Substitutions in a minibinder against a bacterial iron chaperone

The target is a bacterial iron chaperone.

Target sequence: MTFDDYLQRIADEKPRERMRNLLLHVQRTFPELKPVIKWNQPMFTDHGTFIIGFSIAKKHIALAPEYVALEAFRDDFLARGYKLTKMLVQIPHTNNVDEALIDRVIAFNINYKKDRDGFWLPSR

Starting binder sequence: MSKALKKAAKKMIKGVEEYFKGTEDQRKDALKDVDEAYEDVLKLGSIESNKEMLQLVHDLYFIFGMNQKKEAEETIKKLKKLIKNDDDDDDDD

Backbone model:
């Protein structure tokens, strides 16, 4: 399954194009990351490690940045009106997708995981 | 693997299964059970150095959080197999 195949499954045009633009932005900005569909979700990896994943729901786009980045950028996410779960950042479809903030999160994870070899961060 | 780790993993599995089949009220309770069980599996799996359990449970929690029912069911099958293989060990006879 490709990102295009994934995107075709999103019924509503506006959320679909928001996700398309976000995925294209990440691919262009971080060409070193490997785009992958895993568990029916688009994600980006670096040297076999998970960097960031994305999903879409009826009312939001979700980012999965893992716990270290989620905590490090918590106040930045909240300042944009994004909602947080234990593992996800939920961007309402009515809110801007702040690509510059997402770029900072991805860059943080690339650096944080550069010397790690596990797909997931170890639990705390 | 310890009985406590198996129990926590089974609770997580049950919670995920109940979430996808439940009413709104049942989903709220199931989500709480999944979160609690996940934390227990992470603690116990780390203490026991059970890398396979930690990988599968982390996968399941991500998939569950992304609301991917089919992929969660596939991961649950892997978890149930891991637990069953351990239960079939006859070393304790």
């Amino acid at each position: 399954m490709t990102f295009d195949d994934y995107l075709q499954r999103i019924a509503d045009e506006k959320p679909r194009e928001r996700m398309r633009n976000l995925l294209l932005h990440v691919q262009r900005t971080f060409p070193e990351l490997k785009p992958v569909i895993k568990w029916n979700q688009p994600m980006f990896t670096d040297h076999g490690t998970f960097i960031i994943g994305f999903s879409i729901a009826k009312k939001h786009i979700a980012l999965a940045p893992e716990y270290v980045a989620l905590e490090a950028f918590r106040d930045d996410f909240l300042a944009r009106g994004y909602k947080l779960t234990k593992m996800l950042v939920q961007i309402p479809h009515t809110n801007n997708v702040d690509e510059a903030l997402i770029d900072r999160v991805i860059a943080f994870n690339i650096n944080y995981k550069k010397d790690r070899d596990g797909f997931w961060l170890p639990s705390r | 693997m310890s009985k406590a780790l198996k129990k926590a993993a089974k609770k997580m599995i049950k919670g995920v299964e109940e979430y996808f089949k439940g009413t709104e009220d049942q989903r709220k309770d199931a989500l709480k059970d999944v979160d609690e069980a996940y934390e227990d599996v992470l603690k116990l799996g780390s203490i026991e150095s059970n890398k396979e359990m930690l990988q599968l449970v982390h996968d399941l929690y991500f998939i569950f959080g992304m609301n991917q029912k089919k992929e969660a069911e596939e991961t649950i099958k892997k978890l149930k197999k891991l637990i069953k293989n351990d239960d079939d060990d006859d070393d304790d006879d």

Every complex described here is a computed model, and every binding outcome is a prediction rather than a measurement.

Design 1. The starting binder, which is the first parent, receives p.Phe62Ile and p.Ile63Val in helix 3. Phe62 sits among target Trp39, Met43, Phe50, Ala64, Met87 and Trp120, while Ile63 rests against the same Trp39. The pair is predicted to destabilize the complex severely, and no reliable pose emerges. Smaller side chains probably underfill this hydrophobic site, though the two effects cannot be separated.

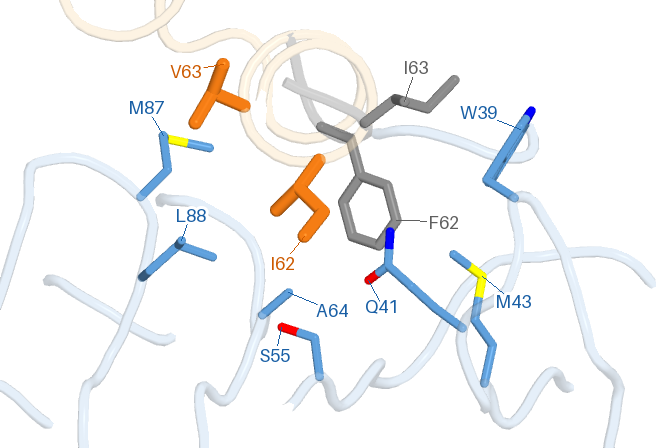
Substitutions p.Phe62Ile and p.Ile63Val near target Trp39, Met43 and Met87, with old side chains gray, new ones orange and target residues blue. Each close-up shows one of several predicted models, with close polar atoms joined by dashes; the description keeps to bonds found in a majority of the models.

Design 2. In helix 4, p.Glu71Pro replaces a glutamate that leans on target Trp39. The modelled interaction gets stronger, and this design becomes the parent. Pro71 keeps the contact with that tryptophan. A compact, nonpolar ring plausibly suits the indole better than a charged side chain does, and proline may also steady the backbone just after the preceding loop.

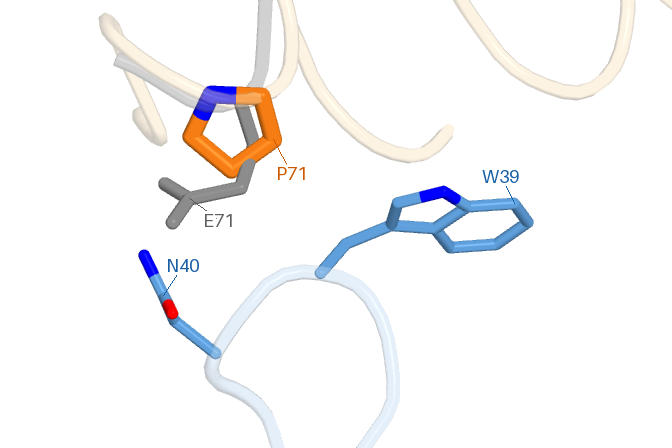
Substitution p.Glu71Pro beside target Trp39 and Asn40.

Design 3. The substitution p.Met66Tyr alters a helix 3 methionine that lies against target Gln41, Ser55 and Leu88. By the model, this design is far less likely to bind than the parent. It has no dependable placement on the target. A flexible methionine can bend to fit between these residues, whereas a broad, rigid ring probably cannot.

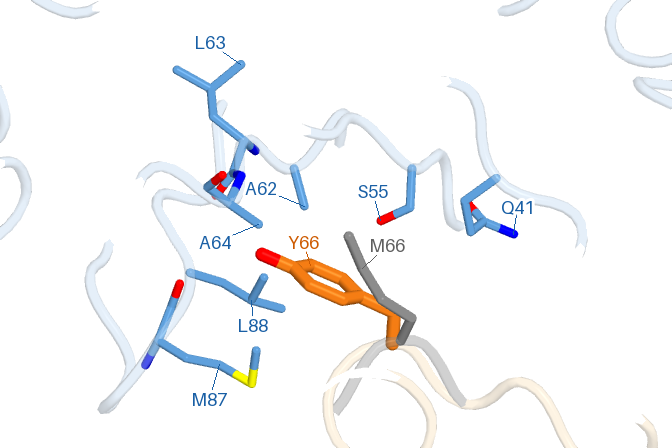
Substitution p.Met66Tyr, laid onto the parent's pose, near target Gln41, Ser55 and Leu88.

Design 4. Next, p.Gln68Asn shortens a loop residue that hydrogen-bonds to target Asn40 and lies against target Gln41. The design comes out behind in the prediction. Asn68 bonds to the backbone of target Trp39 instead, and binder Met66 loses touch with target Gln41. The amide is retained, so the likely problem is its shorter reach.

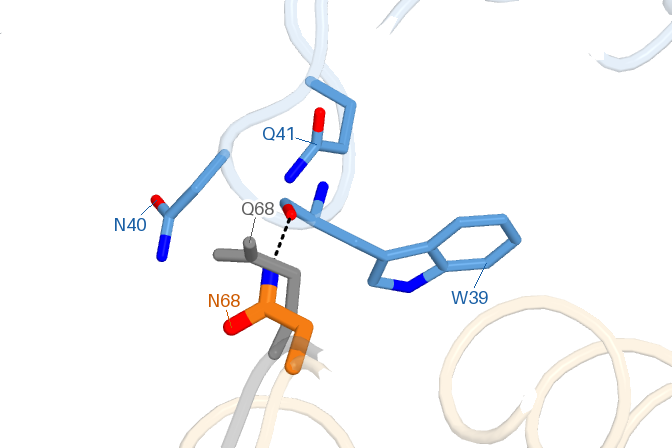
Substitution p.Gln68Asn beside target Trp39, Asn40 and Gln41.

Design 5. With p.Gly65Ser, a side chain is added in helix 3 where glycine only grazes target Met87 and Leu88. The design is predicted to bind more tightly and takes over as the parent, retaining Pro71. Ser65 settles against target Leu88, and binder Tyr61 gains contact with target Lys86. Serine probably fills a small gap, and it is also more favorable than glycine within a helix.

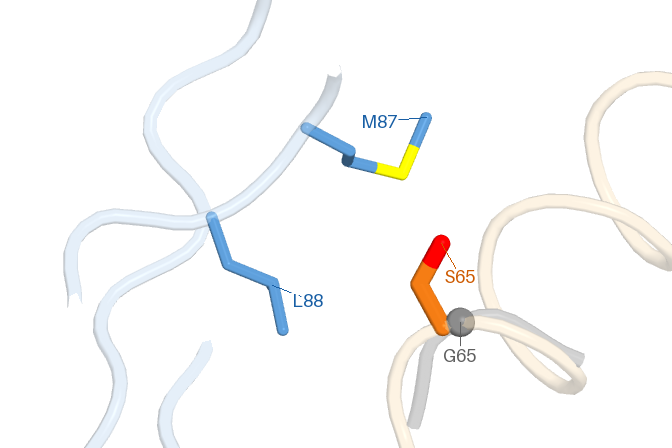
Substitution p.Gly65Ser next to target Met87 and Leu88.

Design 6. The substitution p.Gln68Asp puts an acid in place of the loop glutamine, which still bonds to target Asn40 and touches target Gln41. The modelled interaction gets weaker. Asp68 forms a hydrogen bond with target Gln41 but gives up the one to Asn40. As with asparagine, the shorter side chain seems unable to reproduce the original geometry.

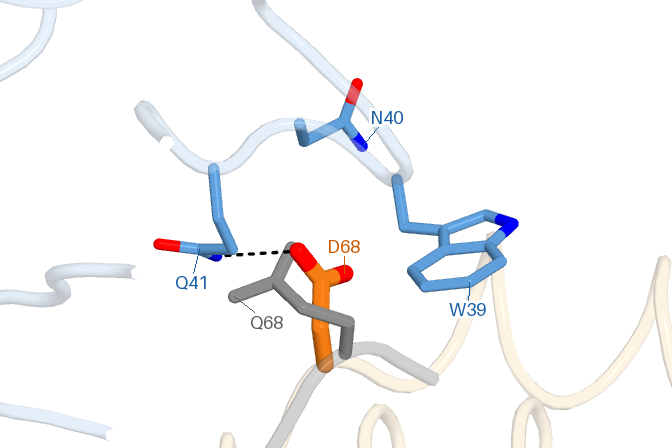
Substitution p.Gln68Asp beside target Trp39, Asn40 and Gln41.

Design 7. At the same position, p.Gln68His exchanges the amide that meets target Asn40 and Gln41 for an imidazole ring. Predicted binding is much weaker than the parent's. His68 touches both target residues and hydrogen-bonds to Gln41. All three replacements lose the bond to target Asn40, which suggests that this particular bond matters, although the contacts do not explain why histidine costs the most.

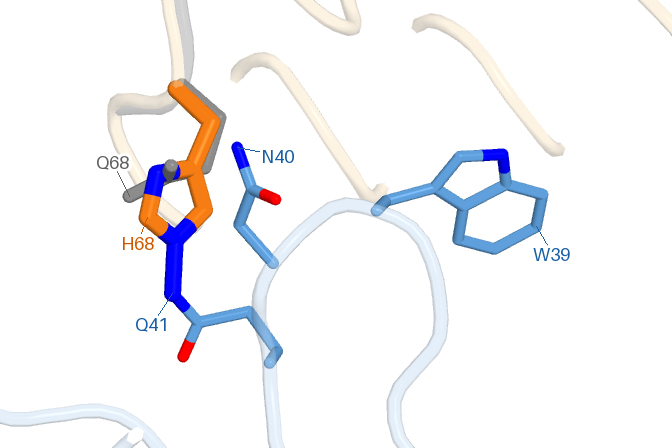
Substitution p.Gln68His beside target Trp39, Asn40 and Gln41.

Design 8. This design combines p.Asp59Ser in helix 3 with p.Asp86Ser in helix 4. Asp59 touches target Trp39 and hydrogen-bonds to target Trp120, while Asp86 has no lasting contact with the target. Together they are predicted to stabilize the complex, and both pass into the new parent. Ser59 keeps the aspartate's interactions, and Ser86 remains uninvolved. Binder Glu39 gains a salt bridge to target Arg124, and binder Leu42 gains a backbone hydrogen bond to that arginine and contact with target Tyr67. Binder Ser46 loses its bond to target Ser123. A neutral hydroxyl may be easier than a carboxylate to bury beside tryptophans, but neither substitution is tested alone.

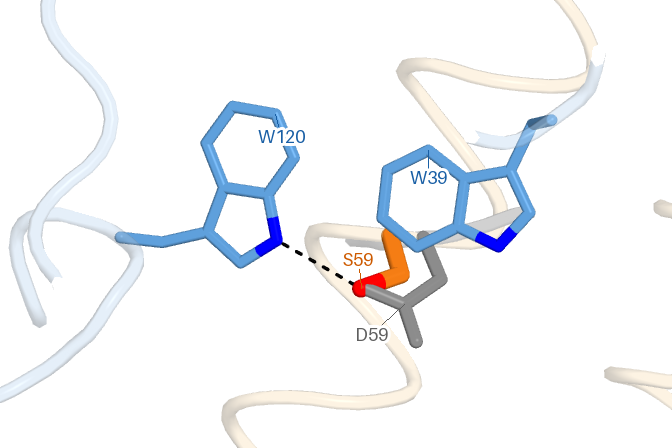
Substitution p.Asp59Ser near target Trp39 and Trp120.

Design 9. In helix 3, p.His58Asn replaces a histidine that rests on target Trp120 and hydrogen-bonds to the backbone of target Leu121 and Pro122. The design falls far behind in the prediction. The binder shifts, leaving Asn58 only brushing target Gln41. Binder Gln55 comes away from target Trp120, and binder Leu42 from target Tyr67 and Arg124. Histidine probably anchors this region by combining a flat packing surface with well-placed polar atoms.

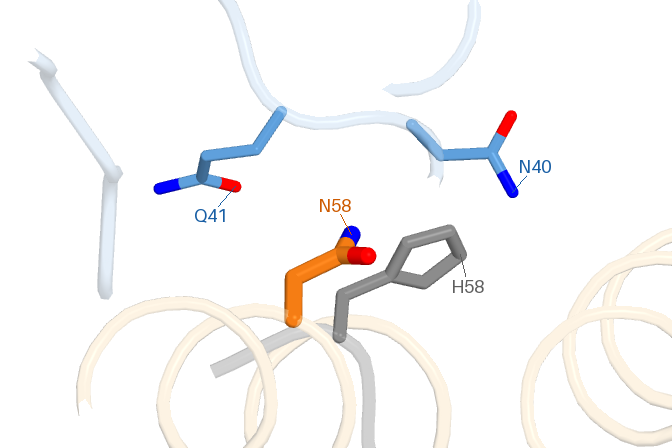
Substitution p.His58Asn, with the parent binder laid onto the new pose, near target Asn40 and Gln41.

Design 10. The substitution p.Asp35Tyr falls in helix 2, where the aspartate lies against target Lys86. The modelled interaction gets much weaker. Tyr35 hardly reaches the lysine, and binder Glu39 and Leu42 lose their links to target Arg124 and Tyr67. The change removes a negative charge beside a positive one and adds bulk, either of which could be responsible.

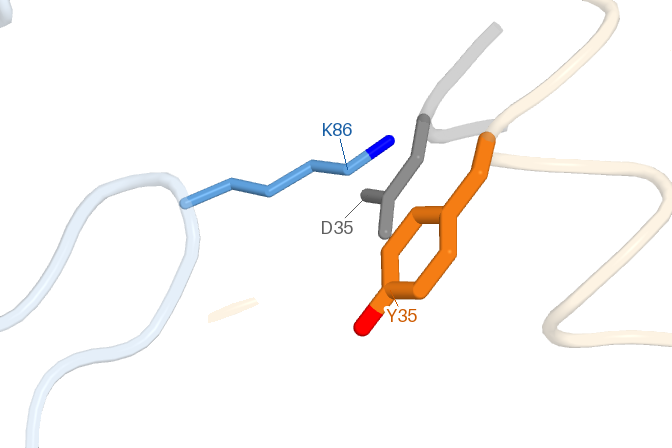
Substitution p.Asp35Tyr near target Lys86.

Design 11. With p.Phe62Glu, an acid replaces the ring surrounded by target Trp39, Met43, Phe50, Ala64, Met87 and Trp120. The model makes this design far less likely to bind, and it finds no convincing pose. The probable cause is the loss of aromatic packing together with the cost of burying a charge in a nonpolar pocket.

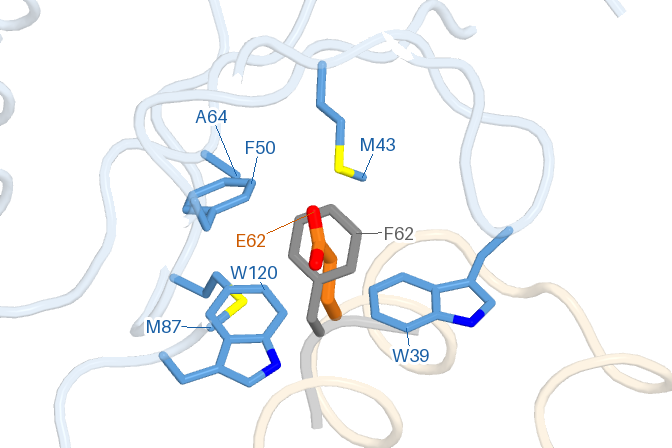
Substitution p.Phe62Glu, laid onto the parent's pose, among target Trp39, Met43, Phe50, Ala64, Met87 and Trp120.

Design 12. Here p.Asp35Tyr is paired with p.Tyr61Ala in helix 3. In the parent, both residues touch target Lys86, and Tyr61 also touches target Met87. The design is predicted to bind more weakly than the parent, though the drop is smaller than with p.Asp35Tyr alone. Tyr35 now lies against target Lys86 and Met87, Ala61 keeps only Met87, and binder His58 gains contact with target Glu66. The links to target Arg124 and Tyr67 are again lost. Removing one tyrosine may make room for the other, partly relieving the crowding.

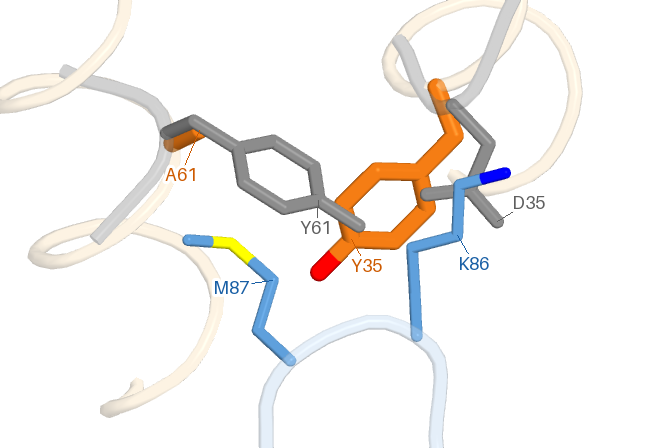
Substitutions p.Asp35Tyr and p.Tyr61Ala beside target Lys86 and Met87.

Design 13. In the loop after helix 3, p.Asn67Asp changes a residue with no persistent target contact. It is predicted to destabilize the complex greatly, leaving no trustworthy pose. Contacts do not explain this result. One possibility is that the new charge disturbs the turn that positions binder Met66 and Gln68.

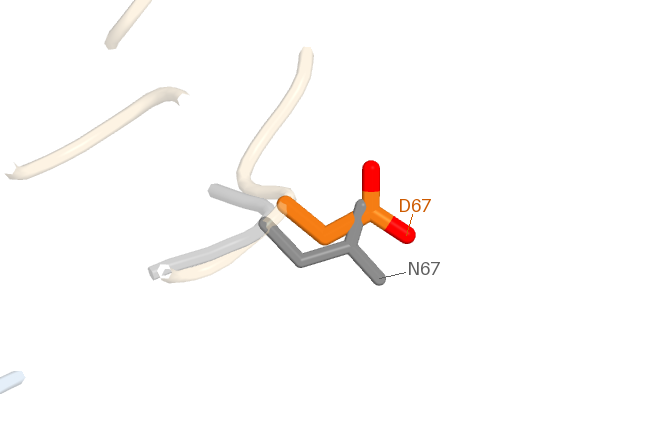
Substitution p.Asn67Asp, laid onto the parent's pose, with no target residue close enough to be drawn.

Design 14. The substitution p.Phe62Tyr adds a hydroxyl to the ring held by target Trp39, Met43, Phe50, Ala64, Met87 and Trp120. Predicted binding is essentially unchanged, and the parent stays. Tyr62 touches the same residues, which suggests that the aromatic ring is what the pocket needs. Binder Tyr38 gains contact with target Lys86, while the links from binder Glu39 and Leu42 to target Arg124 and Tyr67 disappear. Their loss therefore need not be costly, and is unlikely by itself to explain the drops in other designs.

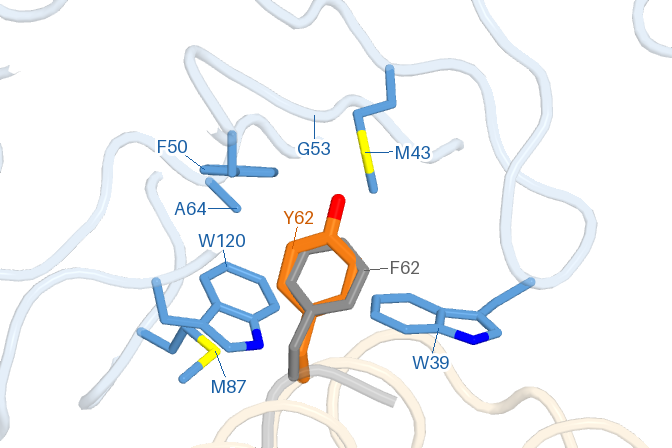
Substitution p.Phe62Tyr among target Trp39, Met43, Phe50, Ala64, Met87 and Trp120.

Design 15. Helix 1 receives p.Lys11Glu and p.Met12Phe, at positions that make no regular contact with the target. This design comes out behind in the prediction. Neither new residue engages the target. Binder Tyr38 gains contact with target Lys86, but binder Gln55 loses its bond to the backbone of target Phe119, and binder Leu42 leaves target Tyr67 and Arg124. The effect is presumably indirect, through the binder's charge or internal packing, and cannot be assigned to either substitution.

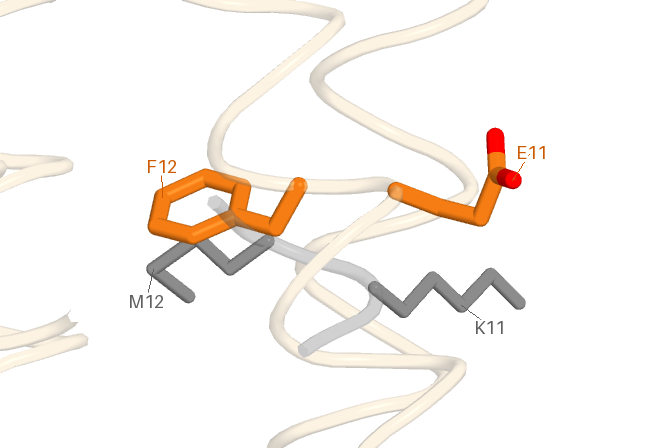
Substitutions p.Lys11Glu and p.Met12Phe, with no target residue close enough to be drawn.

Design 16. In the loop after helix 2, p.Gly45Glu replaces a glycine that only skims target Ser123. The modelled interaction gets weaker. Glu45 touches target Pro122 and Ser123 and bonds to the Ser123 backbone. Binder Leu42 also bonds to Ser123, but it and binder Glu39 lose their links to target Tyr67 and Arg124. The added contacts bring no net benefit, perhaps because the loop needs a backbone shape that glycine adopts more easily.

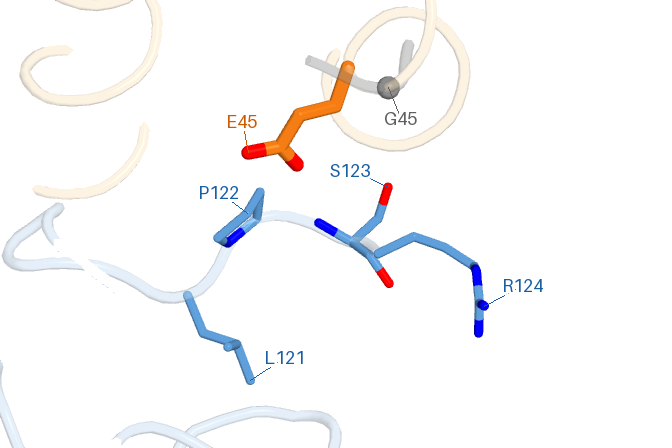
Substitution p.Gly45Glu beside target Leu121, Pro122, Ser123 and Arg124.

The best design overall is design 8, which carries p.Asp59Ser, p.Gly65Ser, p.Glu71Pro and p.Asp86Ser. It has a confidently modelled interface and is predicted to bind much more tightly than the starting binder.

Final binder sequence: MSKALKKAAKKMIKGVEEYFKGTEDQRKDALKDVDEAYEDVLKLGSIESNKEMLQLVHSLYFIFSMNQKKPAEETIKKLKKLIKNSDDDDDDD

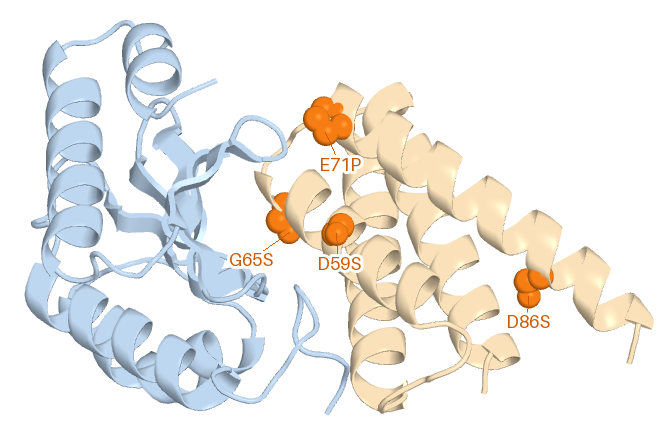
The whole final complex, with the target pale blue, the binder pale orange and the side chains that differ from the start as orange spheres.

The predictions favor an interface built on binder helix 3 and the loop that follows it. Position 62 needs an aromatic ring, phenylalanine or tyrosine, in the pocket that includes target Trp39, Met43 and Trp120. Around it, the models prefer histidine at 58 against target Trp120 and the nearby backbone, flexible methionine at 66, and glutamine at 68 to reach target Asn40. Compact, neutral side chains do well at the edges: serine at 65 against target Leu88, proline at 71 against target Trp39, and serine at 59, the last tested only together with serine at 86. On helix 2, acidic residues at 35 and 39 complement target Lys86.

The changes to avoid, according to the models, are a charge at binder position 62, shrinking 62 and 63 together, tyrosine at 35 or 66, and asparagine at 58. Residues with little or no target contact also deserve care, since Gly45, Asn67 and the Lys11 and Met12 pair all fare better in the predictions than their replacements.